# Reshaping a minibinder against a DUF3304 protein

The target is a DUF3304 domain-containing protein from Enterobacterales.

Target sequence: MKLSDYPLLVACLTALLLLTACDEPEQWSAGDLEGYNHTLEGINWFEVNDQGPGIIGGNSCCIGLPNKWRPGLKAHVVWEVDPAPYAEFPSYKSGKFGEAYARHAANYKRYSRTVDIPNYGDEKCGLTVHFLPCHQVKVTASCFTFQHPDYPVKEPFQQKEPAVCPK

Starting binder: MKLLKRFEKDGDKYSVYEPYMLRPGVYRLFAKSEKGLEEYDYYVDEDGDFVFIETDEEMAEFLKKILREQ

Modelled complex:
């Protein structure tokens, strides 16, 4: 096969380059990573798409997302749960605090879930992760505050784990 | 979380982030590498010394130096 036998292939490759050169590359920007805990368990930390770590009750930099939403955007959330966040420990003056904490921390569990990122059009305000009973998660890039009636996550706080979690 | 320091150990590159209070009396410090996120838990004793929990002694001394530089 000679190089002269590829004029159509070369023309197609050149046209693809011109098409991509005419289109602006997908633009990404960083935003805050936030977490809300709707459960009675502790959420020690979380990451989204290997970005973070995020903590409950604080803003973390950062989560990168495309400026325009597109189908197939996923949030792979990994987090650590404290199943007994209100456990009491001996004072650290007792000399027993470290051992008691180590026994408590041995009960921490890690979970992961991949969810679709809901359509945010061309306007996003970071990403907020909502932790729900049965180790479920919802995410939103909404620019509404949690109290706004159009905020997409409506689940109440302080939810107990049900006796049986749906599969 | 604010980046405190980058370092290299055994060929792995780490980023160490500012600690946060995980729960009353326990602080957590993160170190992140290509291999993942590592957590180091500590408390501050009456003398103001950092006491790392279930942490290799060499790593604990290294992290204490980072914390004291802050």
């Amino acid at each position: 096969m000679k190089l002269s036998d590829y004029p159509l292939l070369v023309a197609c490759l050149t046209a693809l380059l011109l098409l991509t050169a005419c289109d602006e590359p997908e633009q990404w920007s960083a935003g805050d990573l936030e977490g809300y805990n709707h459960t009675l368990e502790g959420i020690n930390w979380f990451e989204v798409n290997d970005q973070g770590p995020g903590i409950i009750g604080g803003n973390s930099c950062c989560i990168g997302l495309p400026n325009k939403w597109r189908p197939g955007l996923k949030a792979h959330v990994v987090w650590e749960v404290d199943p007994a966040p209100y456990a009491e420990f001996p004072s650290y003056k007792s000399g027993k605090f470290g051992e008691a904490y180590a026994r408590h921390a041995a009960n921490y569990k890690r979970y992961s879930r991949t969810v679709d990122i809901p359509n945010y059009g061309d306007e996003k305000c970071g990403l907020t992760v909502h932790f729900l009973p049965c180790h479920q998660v919802k995410v939103t890039a909404s620019c509404f505050t949690f109290q706004h009636p159009d905020y997409p996550v409506k689940e109440p706080f302080q939810q107990k784990e049900p006796a049986v979690c749906p599969k | 979380m604010k980046l405190l320091k980058r370092f290299e150990k055994d060929g792995d590159k780490y980023s160490v982030y500012e600690p946060y209070m995980l729960r009353p009396g326990v602080y957590r410090l993160f170190a992140k590498s290509e291999k993942g996120l590592e957590e180091y838990d500590y408390y501050v004793d009456e003398d103001g010394d950092f006491v790392f929990i279930e942490t290799d002694e060499e790593m604990a001394e290294f992290l204490k130096k980072i914390l004291r530089e802050q």

All structures and binding effects here are computed predictions, not laboratory measurements.

## The binder's loops and central strands

Judge the p.Tyr20Leu/p.Glu46Tyr mutant: does binding to the target drop? Yes, it is predicted to drop. On the binder's second strand, Leu20 still touches the target's Ile55 but cannot make the tyrosine's hydrogen bond to the Asn44 backbone. In a binder loop, Tyr46 rests against the target's Lys93 as glutamate did, without the complementary charge. Either loss could matter, and the starting design remains the current lead.

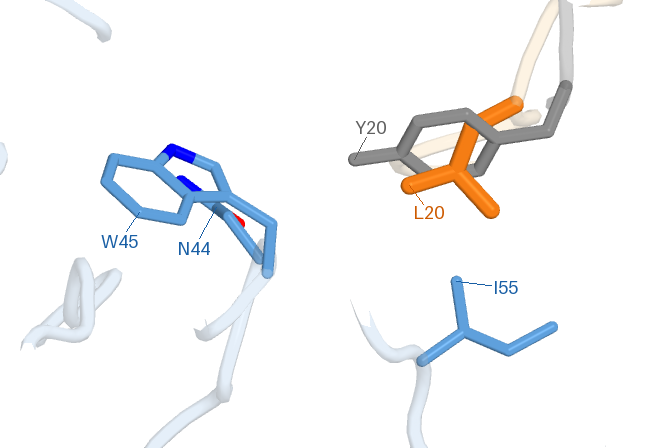
The p.Tyr20Leu replacement near the target's Asn44, Trp45 and Ile55, with the old side chain gray, the new one orange and target residues blue. In every panel, a dashed line is a polar contact in that particular model; the text counts only contacts that most of the models share.

Is there any binding benefit from p.Arg23Val/p.Val26Ile? Yes, a predicted benefit. Both positions lie in a binder loop. Val23 gives up arginine's salt bridge to the target's Asp82 and its hydrogen bonds to the Pro85 and Ala87 backbone, yet keeps contact with Phe89 and Tyr101. Ile26, like the valine before it, lies against the target's Phe97 and Tyr101. Branched hydrophobic side chains seem to suit this aromatic patch, and both carry forward into the current lead.

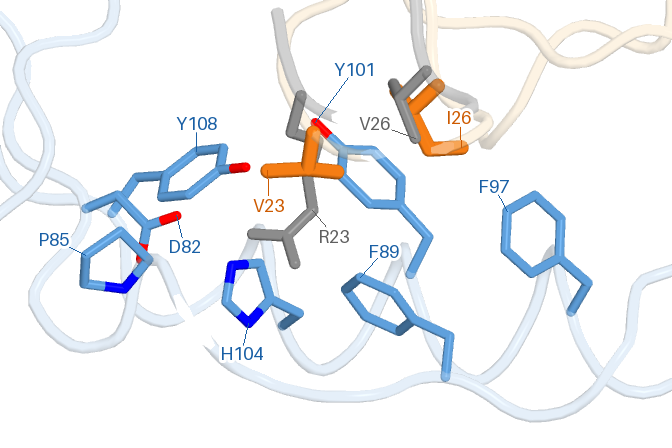
The p.Arg23Val/p.Val26Ile replacements beside the target's Asp82, Phe89, Phe97 and Tyr101.

Could p.Pro24Ile/p.Phe30Trp give the binder a tighter hold on the target? No, the predicted hold is much looser, and the mutant cannot be placed reliably. In the current lead, loop residue Pro24 only grazes the target's Phe97, while Phe30, on the third strand, sits against the target's Trp45 and Pro53. Tryptophan may be too bulky there, or the loop may need proline's rigidity.

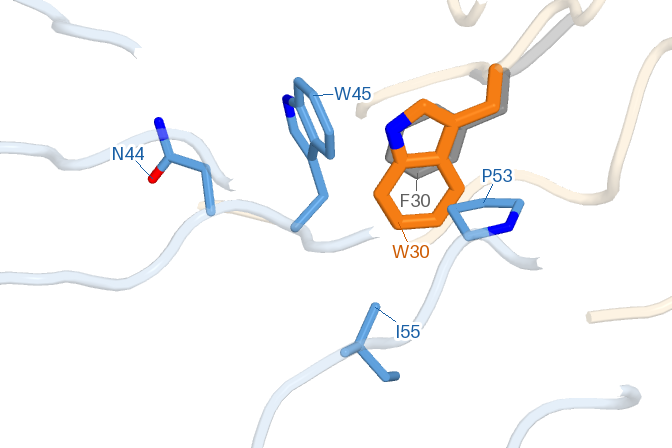
The p.Phe30Trp replacement near the target's Trp45 and Pro53.

Does p.Glu39Phe/p.Ile53Val damage binding to the target? It doesn't; modelled binding improves. On the binder's fourth strand, Glu39 hydrogen-bonds to the target's Trp45 and forms a salt bridge with Arg110, but sits near the like-charged Glu80. Phe39 simply lies against Trp45. In a binder loop, Val53 touches the target's Tyr101 and Ala102, where isoleucine touched Gly98 and Tyr101.

Aromatic packing and relief from charge repulsion may outweigh the lost bonds, which include the one from the binder's Tyr20 to the target's Asn44. Both replacements join the current lead.

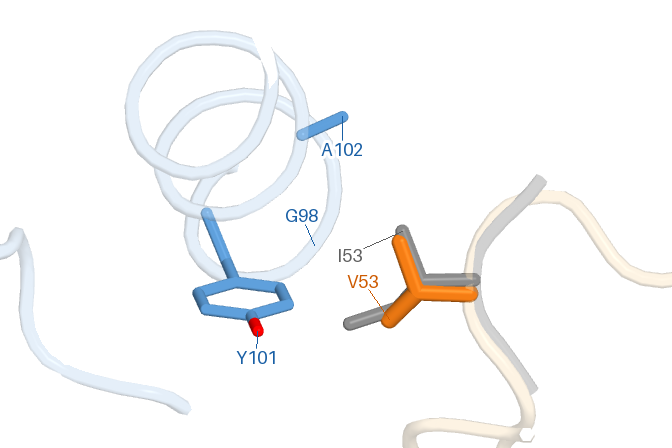
The p.Ile53Val replacement beside the target's Gly98, Tyr101 and Ala102.

## Around the target's Trp45 and Asn44

Can you tell whether p.Phe30Gln/p.Leu37Lys loses or gains affinity relative to the current lead? It loses a great deal of predicted affinity, and no dependable pose emerges. The binder's Phe30 and fourth-strand Leu37 both cover the target's Trp45 and Pro53, with Leu37 also reaching Glu47. Making both polar probably dismantles a hydrophobic cluster, even though lysine could in principle pair with that glutamate.

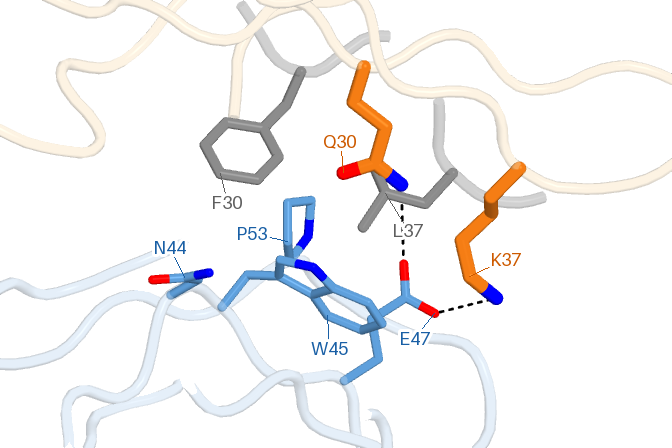
The p.Phe30Gln/p.Leu37Lys replacements near the target's Trp45, Glu47 and Pro53.

Does p.Leu22Val/p.Leu37Phe strengthen binding to the target? No, computed binding gets much weaker. At binder loop position 22, valine touches the target's Tyr101 instead of Asn44. Phe37 keeps the target's Trp45 and Glu47 but misses Pro53, and the binder's Met1 loses a backbone hydrogen bond to the target's Asn59. A rigid ring may fit less well than leucine, though the valine could share the blame.

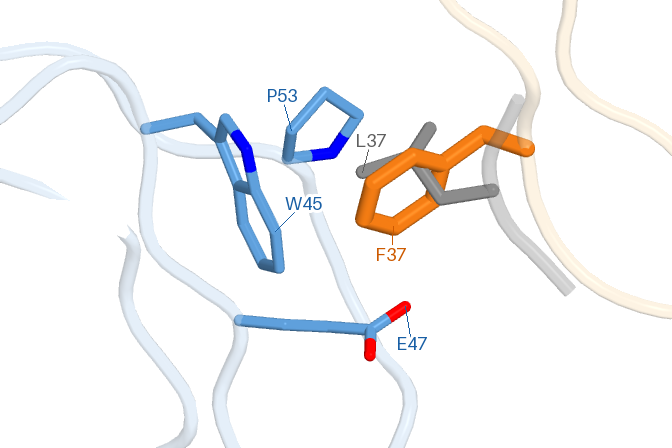
The p.Leu37Phe replacement beside the target's Trp45, Glu47 and Pro53.

## The fourth strand and nearby loops

Judge the p.Tyr43His/p.Glu46Gln mutant: does binding drop? Yes, the prediction is a drop. Tyr43, on the binder's fourth strand, spans the target's Tyr92 and Phe97, whereas the smaller histidine reaches only Phe97. Gln46 stays against the target's Lys93 but is neutral. Less aromatic contact and less charge attraction are both plausible costs.

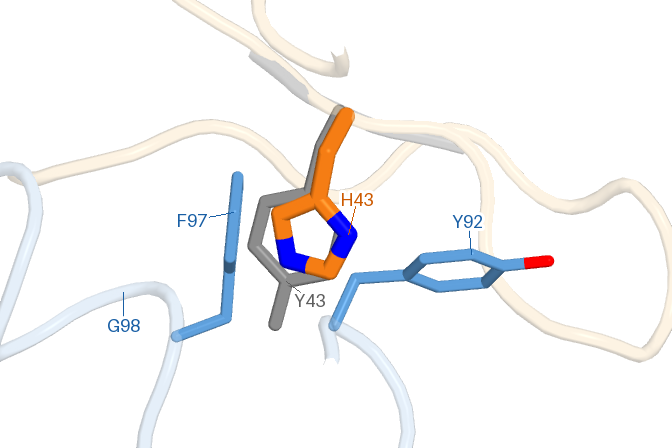
The p.Tyr43His replacement near the target's Tyr92, Phe97 and Gly98.

Does any binding benefit come from p.Leu22Ser/p.Phe39Gly? None. The pair is a major predicted liability and leaves the pose uncertain. Serine removes the leucine that rests on the target's Asn44, and glycine removes the ring that covers Trp45. Glycine also tends to destabilize strands, which makes it a likely culprit, although this mutant cannot separate the two effects.

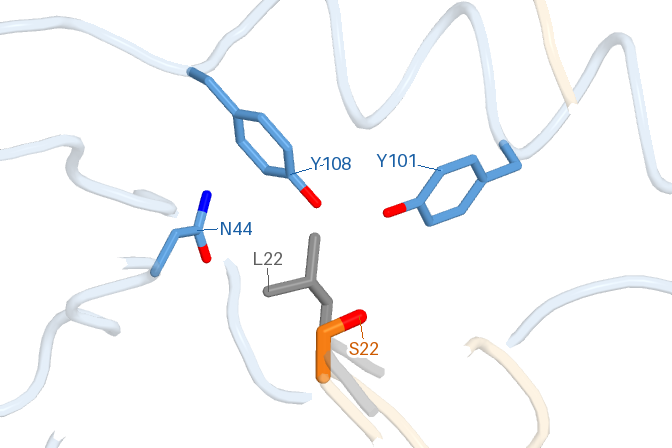
The p.Leu22Ser replacement near the target's Asn44, Tyr101 and Tyr108.

Could p.Leu22Glu/p.Asp45Trp tighten the binder's hold? No, the modelled hold is far looser. Glu22 adds hydrogen bonds to the target's Asn44 and Tyr108 but brings a negative charge close to Glu80. On the binder's fourth strand, Asp45 only brushes the target's Tyr92, while tryptophan leans on both Tyr92 and Lys93. The binder's Val53, meanwhile, loses the target's Ala102. Repulsion or the extra bulk may cost more than the new contacts repay.

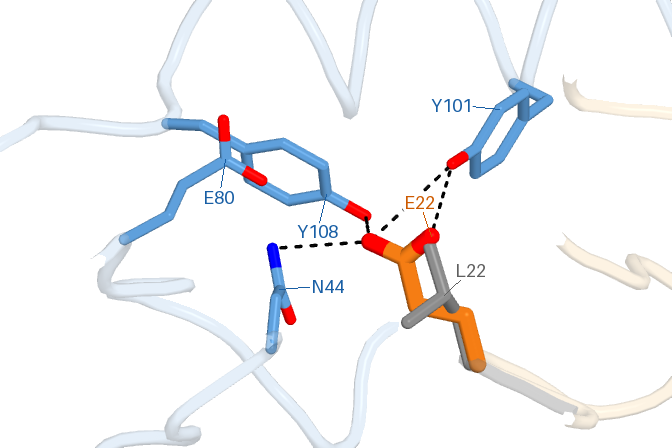
The p.Leu22Glu replacement beside the target's Asn44, Glu80 and Tyr108.

Does p.Leu37Met/p.Glu46Phe damage binding? It does; predicted binding suffers. Met37 keeps the target's Glu47 and Pro53 but lets go of Trp45. Phe46 still touches the target's Lys93, again without a negative charge. Either change could explain the decline.

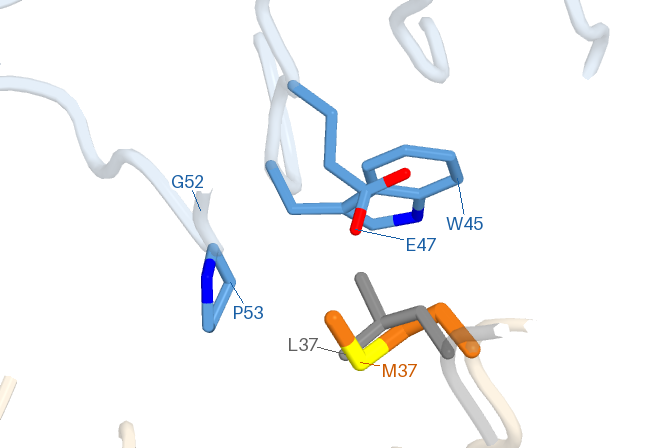
The p.Leu37Met replacement near the target's Trp45, Glu47 and Pro53.

## The target's aromatic and acidic surfaces

Does p.Val23Glu/p.Leu37Val lose or gain affinity against the current lead? It loses heavily in the prediction. Val23 nestles against the target's Phe89 and Tyr101, but glutamate finds no lasting partner. Val37 retains leucine's contacts with the target's Trp45, Glu47 and Pro53, and its backbone gains a hydrogen bond to Arg110. That points, tentatively, to an acid being unwelcome at binder position 23.

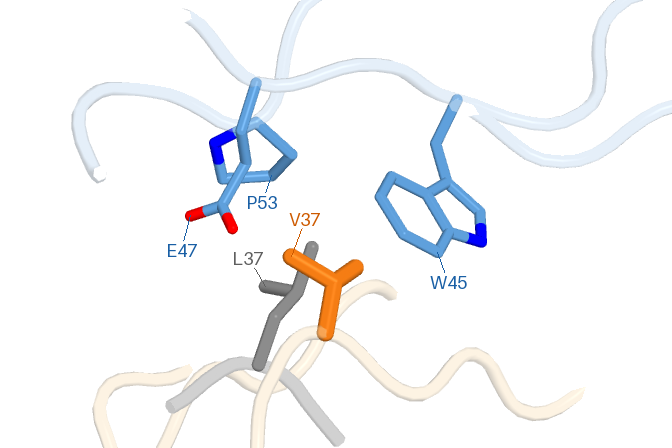
The p.Leu37Val replacement beside the target's Trp45, Glu47 and Pro53.

Does p.Asp41Glu/p.Val44Ser strengthen binding? No, binding is expected to be much weaker. Both positions are on the binder's fourth strand. Glu41 keeps aspartate's hydrogen bond and packing with the target's Tyr101, and Ser44 loses only valine's faint touch on Tyr92.

The larger changes are elsewhere. Although the binder gains contacts with the target's Asn44, Ser60 and Tyr108, its Tyr43 leaves the target's Phe97, and its Val53 leaves Tyr101 and Ala102. A longer acid or a poorer strand former may disturb how the binder meets this helix.

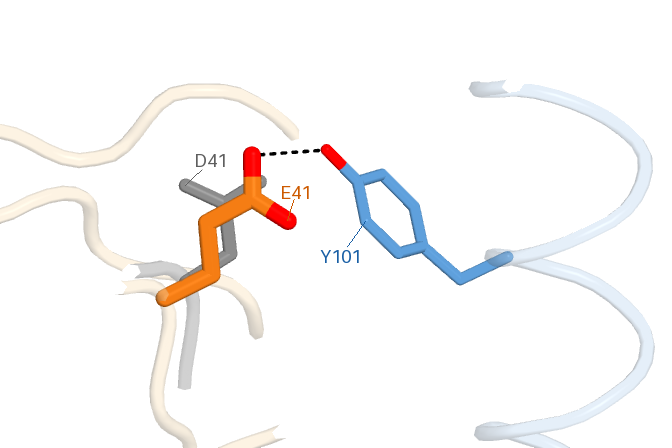
The p.Asp41Glu replacement beside the target's Tyr101.

Judge the p.Arg28Asp/p.Glu46Ile mutant: does binding drop? Yes, predicted binding drops sharply, with no trustworthy pose. Arg28, on the binder's third strand, forms a salt bridge with the target's Glu80, so aspartate probably turns attraction into repulsion. Isoleucine also removes the acid next to the target's Lys93.

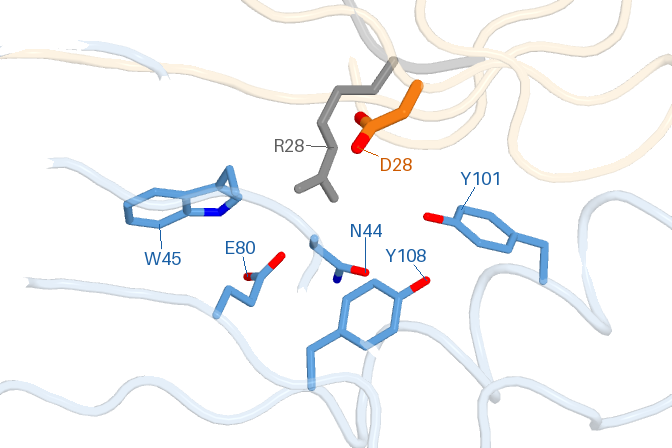
The p.Arg28Asp replacement, laid onto the earlier design's pose, near the target's Asn44, Trp45 and Glu80.

## The second strand and the loop that follows it

Is there any binding benefit from p.Pro19Ile/p.Leu22Ser? Yes, a computed benefit. Pro19, on the binder's second strand, has no persistent target contact, whereas isoleucine reaches the target's Trp45 and Pro53 and is better suited to a strand. Ser22 trades leucine's packing for hydrogen bonds to the target's Asn44 and Asp82. The binder's Met21 now settles against the target's Asn44 and Tyr108, while its Tyr20 and Leu37 release the target's Ile55 and Pro53, respectively.

Both replacements enter the current lead. Serine's presence here suggests that glycine drove the loss in p.Leu22Ser/p.Phe39Gly, though serine may also depend on Ile19.

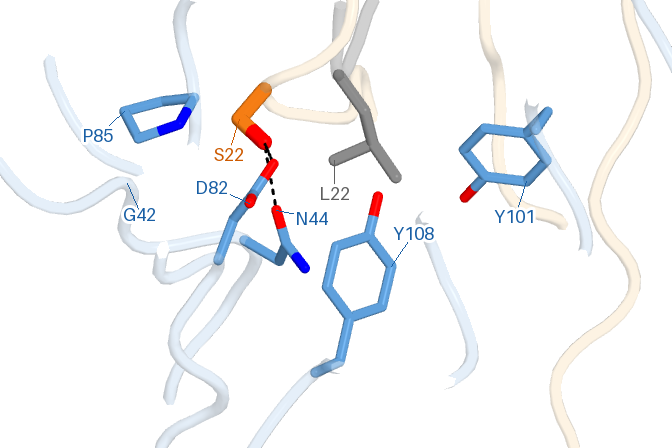
The p.Leu22Ser replacement beside the target's Asn44, Asp82 and Tyr108.

Could p.Val23Phe/p.Glu54Asp give a tighter hold? No, the predicted hold is much looser. Phe23 adds the target's Phe97 to valine's contacts with Phe89, Tyr101 and His104, but the binder's Ser22 loses its side-chain hydrogen bonds to the target's Asn44 and Asp82. In another binder loop, the shorter Asp54 hardly reaches the target's Ala102, on which glutamate rests. The large ring may push its own loop out of position.

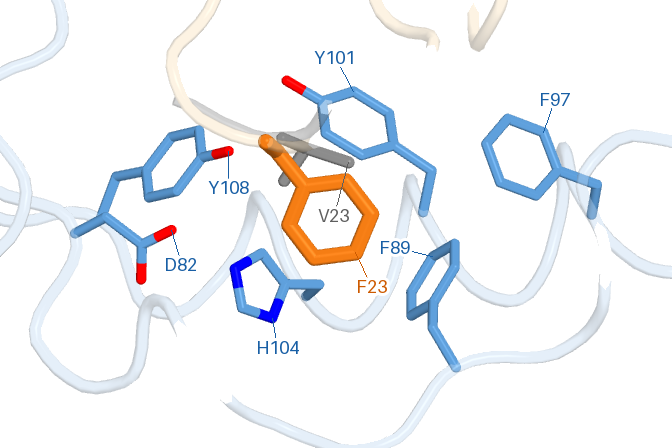
The p.Val23Phe replacement among the target's Phe89, Phe97, Tyr101 and His104.

Does p.Met21Arg/p.Asp41Asn damage binding? It does; modelled binding suffers badly. Loop residue Met21 lies against the target's Asn44 and Tyr108, but arginine makes no stable contact. Asn41 preserves aspartate's hydrogen bond and packing with the target's Tyr101. The whole binder shifts, with its Met1 and Tyr17 leaving the target's Pro53. Losing methionine's packing is a plausible cause, though the missing charge at position 41 may contribute.

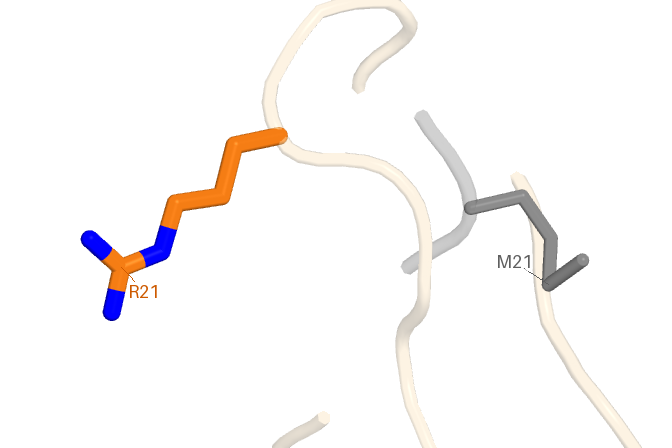
The p.Met21Arg replacement, with the old binder laid onto the new pose and no target residue close enough to draw.

Does p.Ser22Asp/p.Ile26Pro lose or gain affinity relative to the current lead? It loses much of its predicted affinity. Asp22 keeps none of serine's hydrogen bonds, perhaps because the target's Asp82 repels it. Pro26 still touches the target's Phe97 and Tyr101, as isoleucine does, but constrains the backbone. The loop seems to rearrange: the binder's Met21 leaves the target's Tyr108, and its Val23 leaves Phe89 and Tyr101.

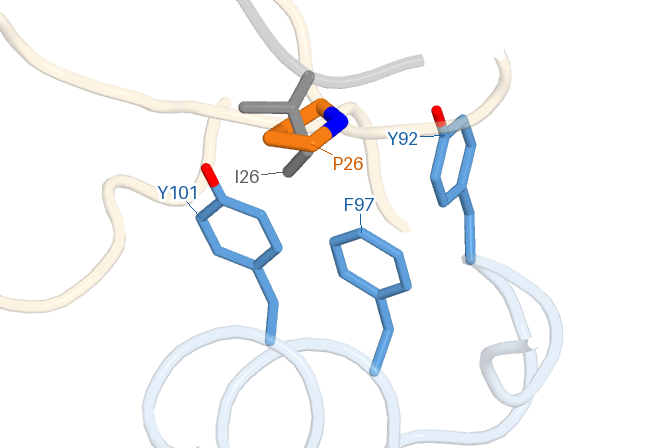
The p.Ile26Pro replacement beside the target's Tyr92, Phe97 and Tyr101.

## Facing the target's Trp45 and Tyr101

Does p.Phe39Gln/p.Asp41His strengthen binding? No, predicted binding gets far weaker. Gln39 touches and hydrogen-bonds to the target's Trp45 but lacks phenylalanine's broad nonpolar face. His41 touches the target's Tyr101 without aspartate's hydrogen bond. The damage seems to spread, as the binder's Ile19 loses the target's Trp45 and its Ser22 loses side-chain bonds to Asn44 and Asp82.

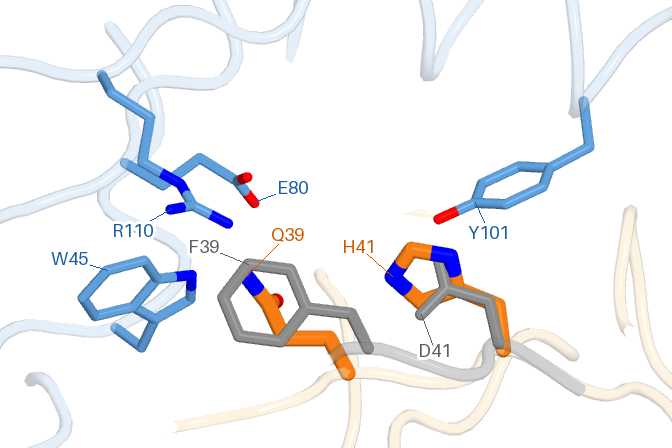
The p.Phe39Gln/p.Asp41His replacements near the target's Trp45, Glu80, Tyr101 and Arg110.

## What this target wants

The best design carries p.Pro19Ile/p.Leu22Ser/p.Arg23Val/p.Val26Ile/p.Glu39Phe/p.Ile53Val. It is predicted to bind far better than the start, with a confidently modelled interface.

Final binder: MKLLKRFEKDGDKYSVYEIYMSVPGIYRLFAKSEKGLEFYDYYVDEDGDFVFVETDEEMAEFLKKILREQ

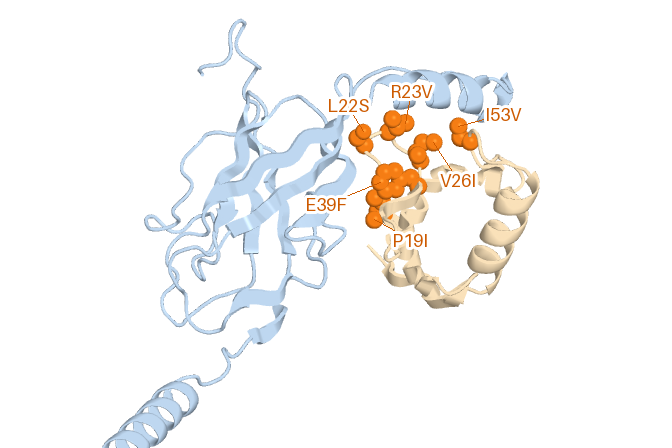
The final complex, with the target pale blue, the binder pale orange and side chains that differ from the start shown as orange spheres.

Because the replacements come in pairs, preferences at single positions are inferences. The predictions favor hydrophobic cover over two parts of the target. The binder's Ile19, Phe30, Leu37 and Phe39 surround the target's Trp45, with the first two also covering Pro53. The binder's Val23, Ile26, Tyr43 and Val53 meet the target's aromatic patch of Phe89, Tyr92, Phe97 and Tyr101.

Around these, the predictions favor methionine at binder position 21 against the target's Tyr108, and a small, neutral hydrogen-bonding serine at 22 for the target's Asn44 and Asp82. They keep the binder's basic Arg28 and Lys32 opposite the target's Glu80 and Glu47, its short Asp41 bonded to the target's Tyr101, and its acidic Glu46 beside the target's Lys93.

They disfavor acids at binder positions 22, 23 and 28, larger rings at 23, 30 and 37, and polar residues or glycine in place of the hydrophobic cover on the target's Trp45. An added contact seems worthwhile only when its neighbors stay in place or find equally good partners.